# Mutating a nanobody against a NIPSNAP family protein

The target is a NIPSNAP family protein from an Alphaproteobacteria bacterium.

Target sequence: MLYELRTYNAAPGKIDALNARFRDHTCDLFAKHGIGVAGFWINRADPNQLIYICTFQDAAQMESAWATFRDDPDWQKAKGESERDGPLVSSIESVVMDPTDYSTMA

Starting nanobody, numbered sequentially rather than by an antibody scheme: DVQLQESGGGLVQAGGSLRLSCAASGSDLPWFLTGWWRQAPGKEREFVARIMPNGTTMLADSVKGRFTISIDSAENTLALQMNRLKPEDTAVYYCFAADIRVYWGQGTQVTVSS

Modelled complex:
């Protein structure tokens, strides 16, 4: 199983809208495209950062899952509607990770 | 591993009702994001309904007011109550459960005749 740590830096004033989009649209669309999630967190030191870990079977599935997600008209509609007054996200950081043999996560 | 098995599909006349069930083994459904997607012939898979671990639900606009999603924790089953069925509800219905992994059932056919 392959893991991706994603850090979203919300645009000024947009963290609540970003969380709403994840809650109302993104989580369901992740499931549609075979993207698992270990969890979602807000950085306690910087509440403008939404941090999550998503999961994939392997690198090939990760590439195809993100491609089909990005091209999904349901996603494009949710993104467009939520961003009518500007982008919700200023930047995204990504770290792709392999689990260690002492990790208890399945 | 989690395994999901749909049941309750079949042929029904327009205006009728069906109750789909999704039985889970290998894990407890209330801890998952769970729900239903459907696929009609020649169409892409379409969202129907889901329930989150915190109990909140969302239904597609096309089924709001007609469908209800619920979990029976004692039986470890996800249910979709489908009322006032229309021919356009004809599809294969797939249940899913998602946390660190995404699990899908094999699907159950629902056919709504006019």
């Amino acid at each position: 199983m392959l893991y991706e740590l994603r850090t979203y830096n919300a645009a000024p004033g947009k963290i609540d809208a970003l969380n709403a989009r994840f809650r109302d649209h993104t989580c369901d669309l992740f499931a549609k495209h075979g993207i698992g999630v270990a969890g979602f967190w807000i950085n306690r030191a910087d509440p403008n950062q939404l941090i999550y870990i998503c999961t994939f079977q392997d690198a090939a599935q990760m590439e195809s899952a993100w491609a089909t997600f990005r091209d999904d008209p349901d996603w494009q509609k949710a993104k467009g509607e939520s961003e009518r007054d500007g982008p919700l996200v200023s930047s995204i950081e990504s770290v792709v990770m392999d689990p260690t043999d002492y990790s208890t996560m399945a | 591993d989690v395994q999901l098995q749909e049941s309750g599909g079949g042929l029904v006349q327009a205006g009728g009702s069906l109750r789909l069930s999704c039985a889970a083994s290998g894990s407890d459904l209330p801890w998952f994001l769970t729900g239903w997607w459907r696929q009609a012939p020649g169409k892409e898979r379409e969202f129907v309904a889901r329930i989150m671990p915190n109990g909140t639900t969302m239904l597609a606009d096309s089924v709001k007011g007609r469908f209800t999603i619920s979990i029976d924790s004692a039986e470890n089953t996800l249910a979709l109550q489908m009322n006032r069925l229309k021919p356009e509800d004809t599809a294969v219905y797939y249940c899913f459960a998602a946390d660190i992994r995404v699990y899908w059932g094999q699907g159950t056919q629902v056919t709504v005749s006019s």

All structures and effects described here were predicted by computation, and none was measured experimentally.

## Round 1

The nanobody first received Leu33→Phe/Ala98→Glu/Val102→Leu. Its Leu33, in CDR1, lay against Cys27 on a target helix; in CDR3, Ala98 grazed target Ala31, and Val102 met Ala31 and Gly34. The predicted interaction lost a great deal of strength against the starting design. No reliable pose emerged, though a charged glutamate facing a nonpolar patch was a plausible liability.

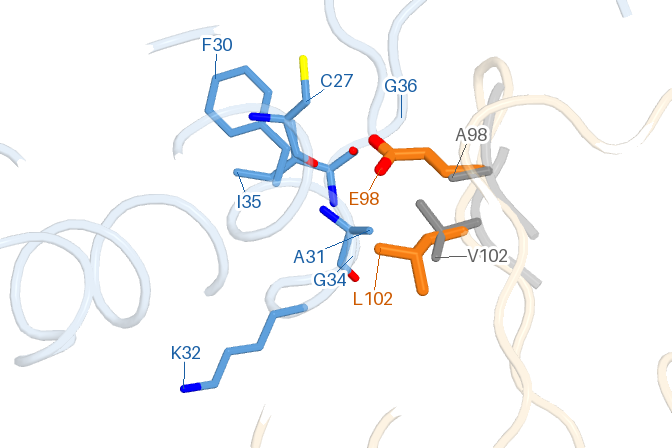
Val102→Leu and Ala98→Glu overlaid on the earlier pose near target Cys27, Ala31 and Gly34, with old side chains gray, new ones orange and target residues blue. Here and below, any dashes link polar atoms that lie close in one sampled model; a bond that most other predictions lack is treated as absent in the text.

## Round 2

Met52→Gln/Ala98→Phe/Arg101→Met changed a CDR2 methionine touching target Arg23 and Cys27, the alanine beside target Ala31, and a CDR3 arginine against target Met1. Predicted binding went sharply downward. The variant could not be placed with confidence, leaving the cause open.

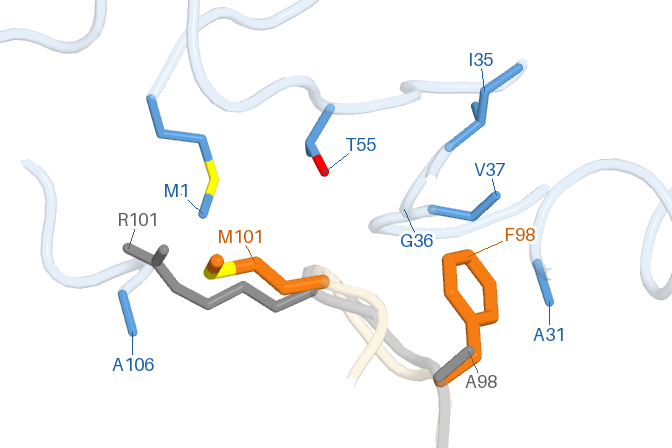
Arg101→Met and Ala98→Phe overlaid on the earlier pose near target Met1, Ala31 and Val37.

## Round 3

In Leu33→Thr/Phe96→Tyr/Asp99→Glu, the original leucine touched target Cys27, the CDR3 phenylalanine rested on target Ala31, and the aspartate hydrogen-bonded to target Val37, backbone to backbone. This variant was predicted to be a much weaker binder. Its pose was uncertain; adding hydroxyls beside nonpolar target residues may have been unfavorable.

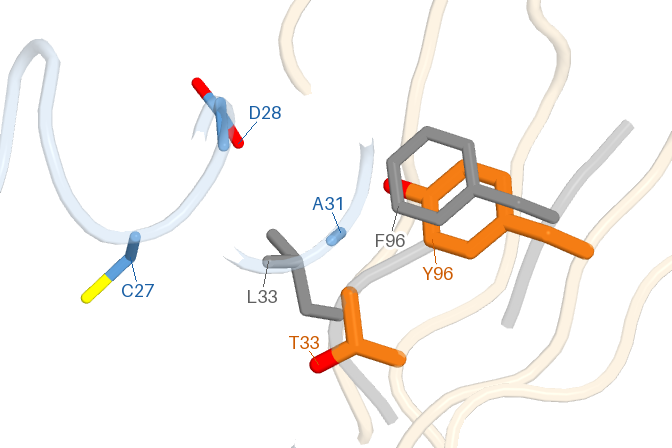
Phe96→Tyr and Leu33→Thr with target Cys27, Asp28 and Ala31.

## Round 4

Next came Leu33→Asp/Arg50→Lys/Asp99→Lys. Leu33 and Asp99 met target Cys27 and Val37, while Arg50 in CDR2 formed a salt bridge with target Asp28 and a hydrogen bond to the Arg23 backbone. The modelled interaction lost much of its strength, and no dependable pose was found. Lysine may struggle to reproduce the reach of arginine's guanidinium, and the new aspartate could repel target Asp28.

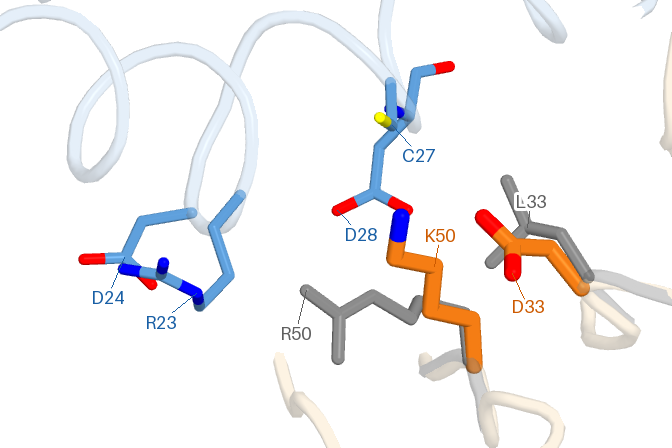
Arg50→Lys and Leu33→Asp overlaid on the earlier pose beside target Arg23, Cys27 and Asp28.

## Round 5

Pro53→Ala/Met58→Lys/Ala98→Leu altered a CDR2 proline with no persistent contact, a CDR2 methionine against target Asp24, and the alanine skimming target Ala31. Predicted binding moved upward, and this became the working design.

Lys58 formed a salt bridge with target Asp28 and a hydrogen bond to the Asp24 backbone. Leu98 reached target Cys27, Ala31, Gly36 and Val37, spanning helix and strand, while the nanobody's Phe32 gained contacts with Cys27, Val37 and Phe40. Ala53 remained uninvolved. Charge pairing and better hydrophobic filling could both have helped, but their contributions were not separated.

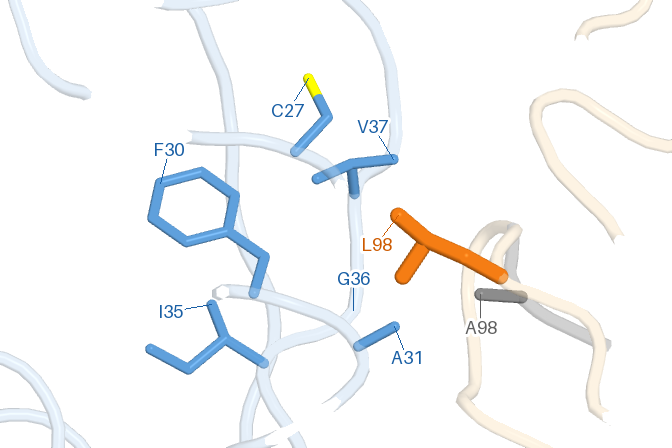
Ala98→Leu among target Cys27, Ala31, Gly36 and Val37.

## Round 6

Asp99→Gly/Ile100→Val/Val102→Tyr lay entirely in CDR3. Asp99 and Ile100 bonded through their backbones to target Val37, and Ile100 also bonded to Thr55 and touched Met105. Val102 met target Ala31, Gly34 and Ile35. The variant was a far weaker predicted binder than the working design.

The backbone bonds survived and Val100 added target Ala38, but Tyr102 kept only Gly34, and Leu98 lost Cys27, Gly36 and Val37. The bulky tyrosine may have unsettled the loop's packing.

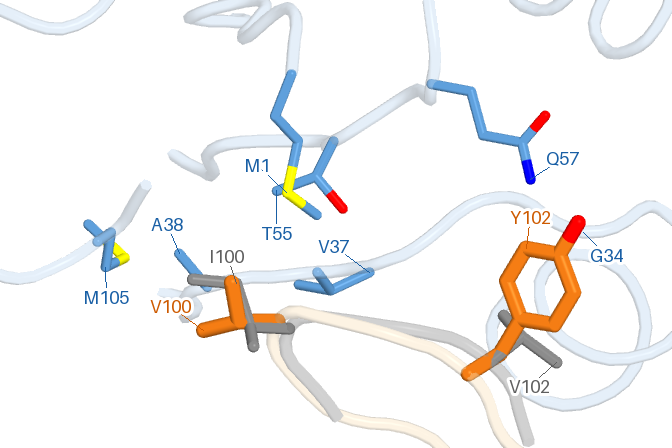
Ile100→Val and Val102→Tyr near target Gly34, Val37, Ala38 and Thr55.

## Round 7

Leu33→Tyr/Phe96→Tyr/Val102→Trp enlarged the residues facing target Cys27, Ala31 and the Gly34–Ile35 loop, respectively. The predicted interaction lost strength against the working design.

Tyr33 added a hydrogen bond to target Asp28, Tyr96 stayed on Ala31, and Trp102 reached Phe30 and bonded to the Ile35 backbone. However, the nanobody's Phe32 lost Cys27, Val37 and Phe40. The new bonds apparently did not repay that loss of hydrophobic contact.

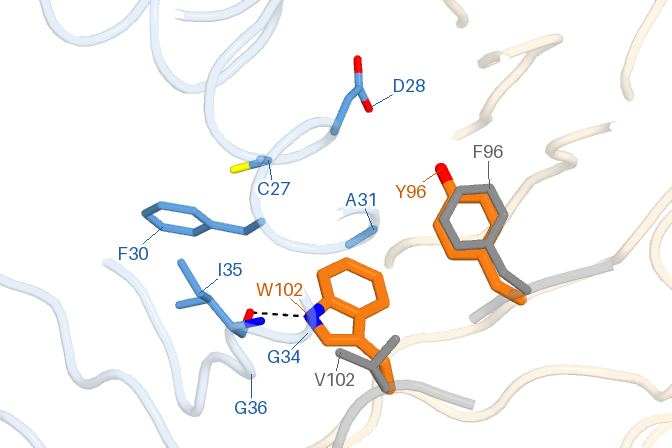
Val102→Trp and Phe96→Tyr near target Phe30, Ala31, Gly34 and Ile35.

## Round 8

Leu98→Trp/Ile100→Val/Arg101→Asn replaced the leucine between target Cys27, Ala31 and Val37, the isoleucine against target Met105, and the arginine on target Met1. Computed binding fell steeply. Without a trustworthy pose, crowding by the tryptophan was only a conjecture.

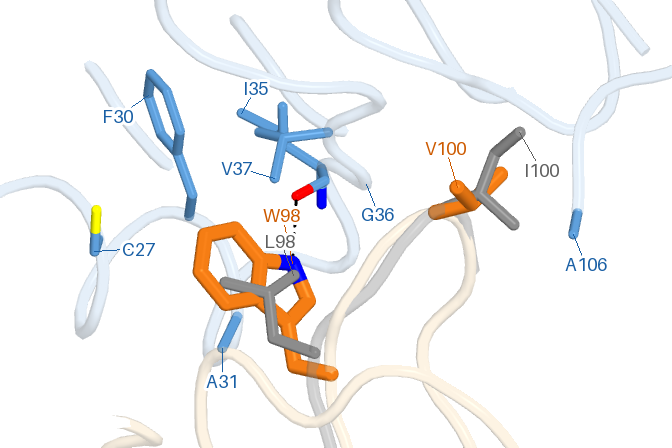
Leu98→Trp and Ile100→Val with target Cys27, Ala31, Val37 and Ala106.

## Round 9

Phe32→Val/Asp99→Gly/Ile100→Leu changed the CDR1 ring touching target Cys27, Val37 and Phe40, together with the CDR3 pair bonded to the Val37 backbone. The variant was predicted to be a stronger binder and became the working design.

Val32 retained the ring's partners, and Gly99 kept the backbone bond, which needs no side chain. Leu100 preserved its hydrogen bonds and touched target Ala38 and Ala106 as well as Met105. Leu33 gained target Asp28, while Val102 lost Ile35. A better aliphatic fit was a reasonable explanation. Gly99 had also been in the much weaker variant of round 6, so it did not ensure a gain by itself.

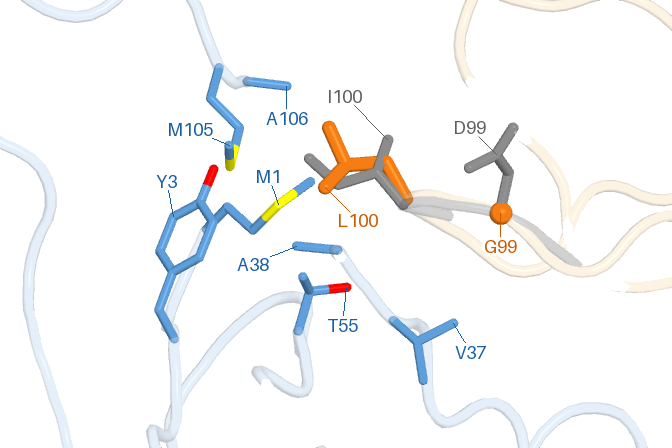
Ile100→Leu and Asp99→Gly beside target Val37, Ala38, Thr55 and Met105.

## Round 10

Before Met52→Ser/Leu98→Trp/Leu100→Ile, Met52 touched target Arg23, Leu98 met Cys27, Ala31 and Val37, and Leu100 lay against Ala38, Met105 and Ala106. The modelled interaction lost considerable strength.

Ser52 made no lasting contact, and Ile100 lost target Met105 and Ala106. Trp98 added Phe30 and a hydrogen bond to the Ile35 backbone, but Val32 came off Cys27 and Leu33 off Asp28. The indole may have made room for itself at CDR1's expense.

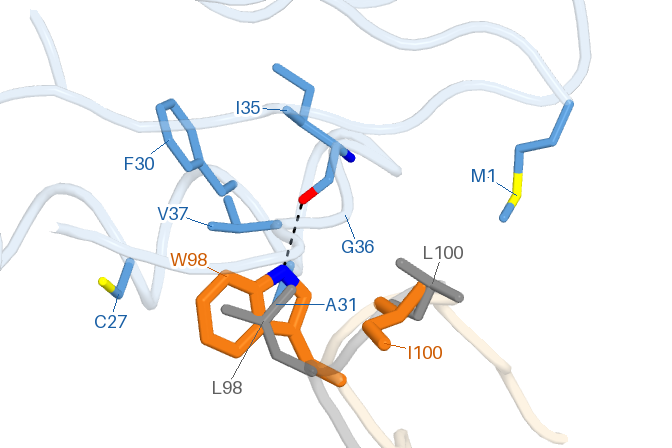
Leu98→Trp and Leu100→Ile near target Cys27, Phe30, Ile35 and Val37.

## Round 11

Leu33→Phe/Leu100→Phe/Arg101→Pro replaced the leucine on target Cys27 and Asp28, the leucine whose backbone bonded to target Val37 and Thr55, and the arginine on target Met1. The predicted direction was strongly downward.

Phe33 kept the same partners, but Val32 lost target Cys27. Phe100 touched Val37, Ala38 and Thr55 without the backbone bonds, and Pro101 only brushed Met1 and Thr55. Either the ring's bulk or proline's rigidity could have spoiled the pairing with the target strand.

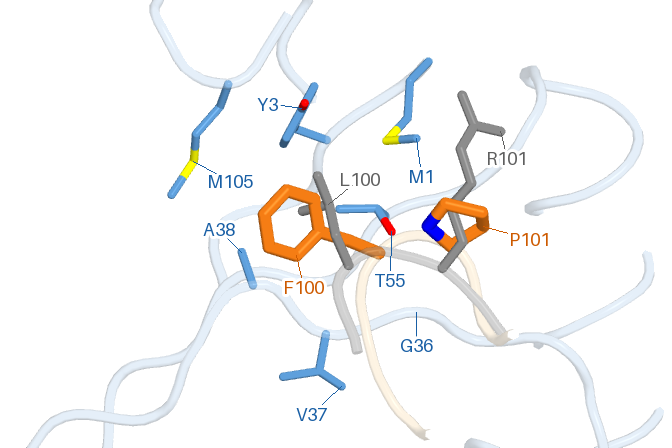
Leu100→Phe and Arg101→Pro near target Met1, Val37, Ala38 and Thr55.

## Round 12

Leu29→Glu/Trp31→Phe/Asn54→Gly involved two CDR1 residues without persistent target contacts and a CDR2 asparagine that just grazed target Arg23. The variant was a stronger predicted binder and was carried forward as the working design.

None of the new residues engaged the target consistently, so the contacts did not explain the gain. An effect on loop conformation was possible.

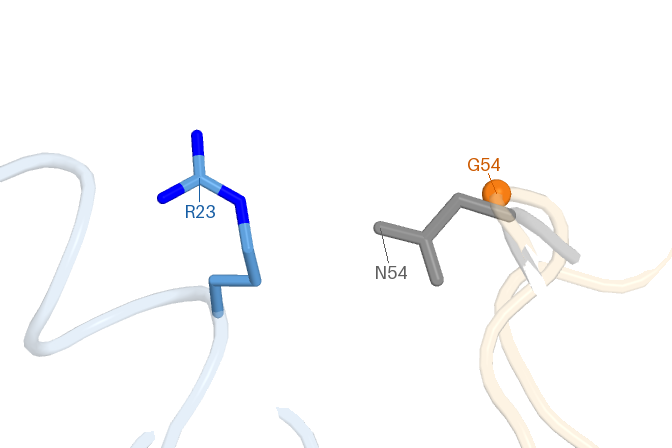
Asn54→Gly near target Arg23.

## Round 13

Val32→Leu/Arg50→Tyr/Leu100→Met changed the valine against target Cys27, Val37 and Phe40, and the arginine paired with target Asp28. Leu100 by now touched target Ala38 and Met105 and bonded to Thr55, though no longer to Val37. The predicted interaction was greatly weakened.

Leu32 kept the same partners, while Met100 reached target Tyr3 and restored the Val37 bond. Tyr50 still bonded to the Arg23 backbone, but its neutral side chain could not form a salt bridge with Asp28, and Lys58 lost its bridge too. Leaving that carboxylate without a countercharge was the likeliest cost.

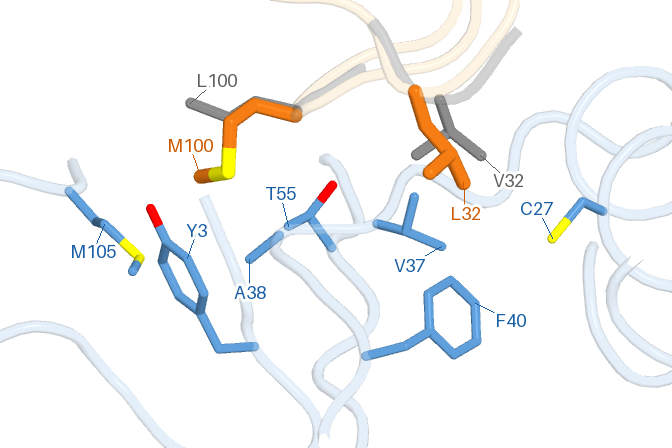
Leu100→Met and Val32→Leu with target Tyr3, Cys27, Val37, Phe40 and Met105.

## Round 14

Leu33→His/Met52→Ser/Leu98→Trp replaced side chains touching target Cys27, Arg23 and the Cys27–Ala31–Val37 patch, respectively. Expected binding dropped markedly.

His33 hydrogen-bonded to target Asp28, Ser52 lost Arg23, and Trp98 again reached Phe30 and the Ile35 backbone. Meanwhile Val32 lost Cys27 and Val37, and Phe96 lost Ala31. As in round 10, tryptophan seemed to displace its neighbors.

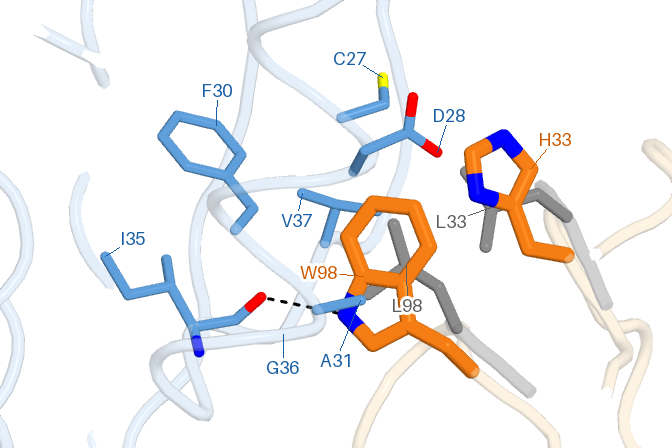
Leu98→Trp and Leu33→His among target Cys27, Asp28, Phe30 and Ile35.

## Round 15

Met52→Leu/Phe96→His/Leu98→Asn changed the methionine on target Arg23, the phenylalanine on target Ala31 and the leucine spanning helix and strand. This was a much weaker binder in the prediction.

Leu52 and His96 retained their partners, but the pose shifted. Asn98 kept target Ala31 and bonded to the Ile35 backbone while losing Cys27 and Val37; Val32 and Leu33 also left Cys27. A polar amide probably suited this hydrophobic patch poorly.

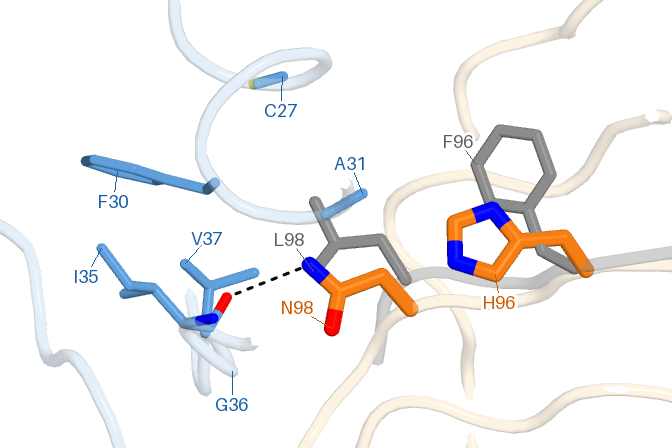
Leu98→Asn and Phe96→His near target Cys27, Ala31, Ile35 and Val37.

## Round 16

Arg50→Lys/Phe96→Pro/Gly99→Pro replaced the arginine engaging target Arg23 and Asp28, the ring on target Ala31, and the glycine bonded to target Val37. The computed interaction lost much of its strength, and no credible pose was obtained. Proline lacks a backbone NH and restricts the chain, so introducing it twice may have disrupted CDR3.

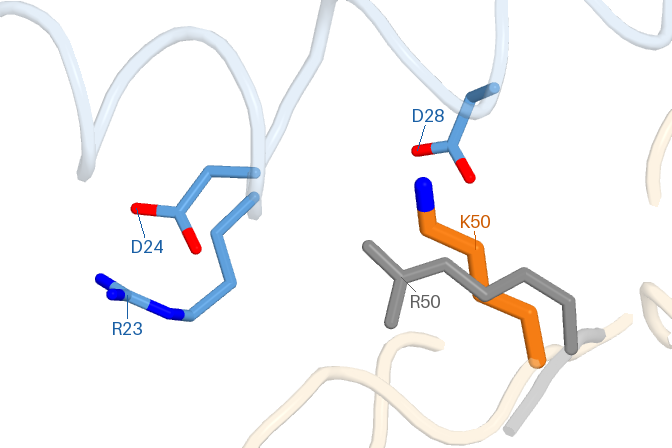
Arg50→Lys overlaid on the earlier pose beside target Arg23, Asp24 and Asp28.

## Round 17

Pro30→Arg/Val32→Asn/Met52→Ser altered a CDR1 proline without a persistent contact, the valine on target Cys27, Val37 and Phe40, and the methionine on target Arg23. Predicted binding went downward.

Arg30 found no stable partner, Asn32 kept only target Val37, and Ser52 again lost Arg23. Reduced nonpolar packing could account for this. The decline was milder than in rounds 10 and 14, suggesting that Ser52 was not their only problem.

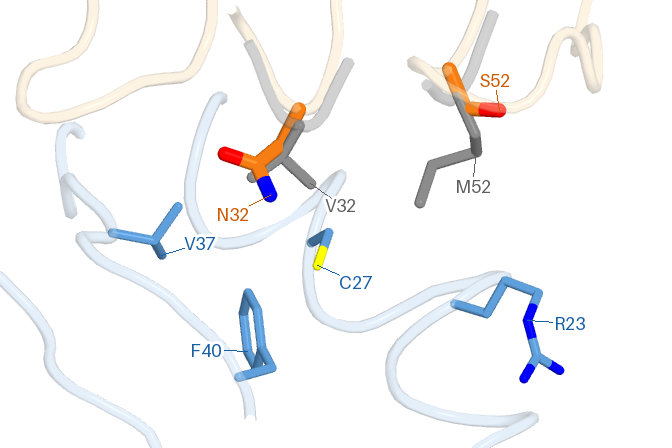
Val32→Asn and Met52→Ser with target Arg23, Cys27, Val37 and Phe40.

## Round 18

Lys58→Pro/Leu100→Phe/Arg101→Leu replaced the lysine engaging target Asp24 and Asp28, the leucine beside target Ala38, Thr55 and Met105, and the arginine on target Met1. The variant was predicted to bind far more weakly. Its placement was unreliable, although losing a salt-bridging charge and again putting a ring at position 100 were both plausible causes.

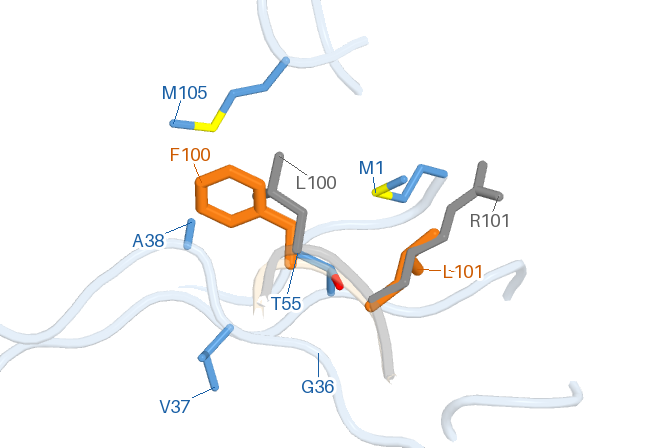
Leu100→Phe and Arg101→Leu overlaid on the earlier pose near target Met1, Ala38, Thr55 and Met105.

## What this target wants from a binder

The best design came from round 12 and combined its mutations with those of rounds 5 and 9. It had a confidently modelled interface and far better predicted binding than the starting nanobody.

Final sequence: DVQLQESGGGLVQAGGSLRLSCAASGSDEPFVLTGWWRQAPGKEREFVARIMAGGTTKLADSVKGRFTISIDSAENTLALQMNRLKPEDTAVYYCFALGLRVYWGQGTQVTVSS

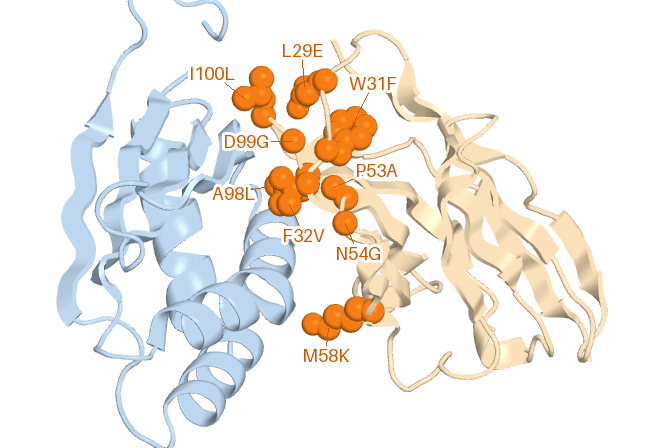
The final complex, with the target pale blue, the nanobody pale orange and side chains that differ from the start as orange spheres.

Because mutations always came in groups, the preferences at individual positions are inferences. The predictions favor moderately sized aliphatic side chains on the target patch formed by Cys27, Ala31, Val37 and Phe40. The nanobody's Val32, Leu33 and Leu98 supplied these, flanked by Phe96 and Val102 on Ala31. Around target Asp28 they favor positive charge, from Arg50 and Lys58, which also bonded to the target backbone at Arg23 and Asp24, with Met52 lying against Arg23.

Along the target strand, they favor a CDR3 backbone free to hydrogen-bond, with Gly99 pairing to Val37 and Leu100 to Thr55. The leucine side chain covered target Ala38 and Met105, and Arg101 rested on Met1.

The predictions argue against tryptophan or polar residues at nanobody position 98, asparagine at 32, aromatics at 100 or 102, proline in the contacting stretch of CDR3, and replacing Leu33 or Arg50. Extra hydrogen bonds repeatedly failed to rescue variants that disturbed the hydrophobic packing around target Cys27.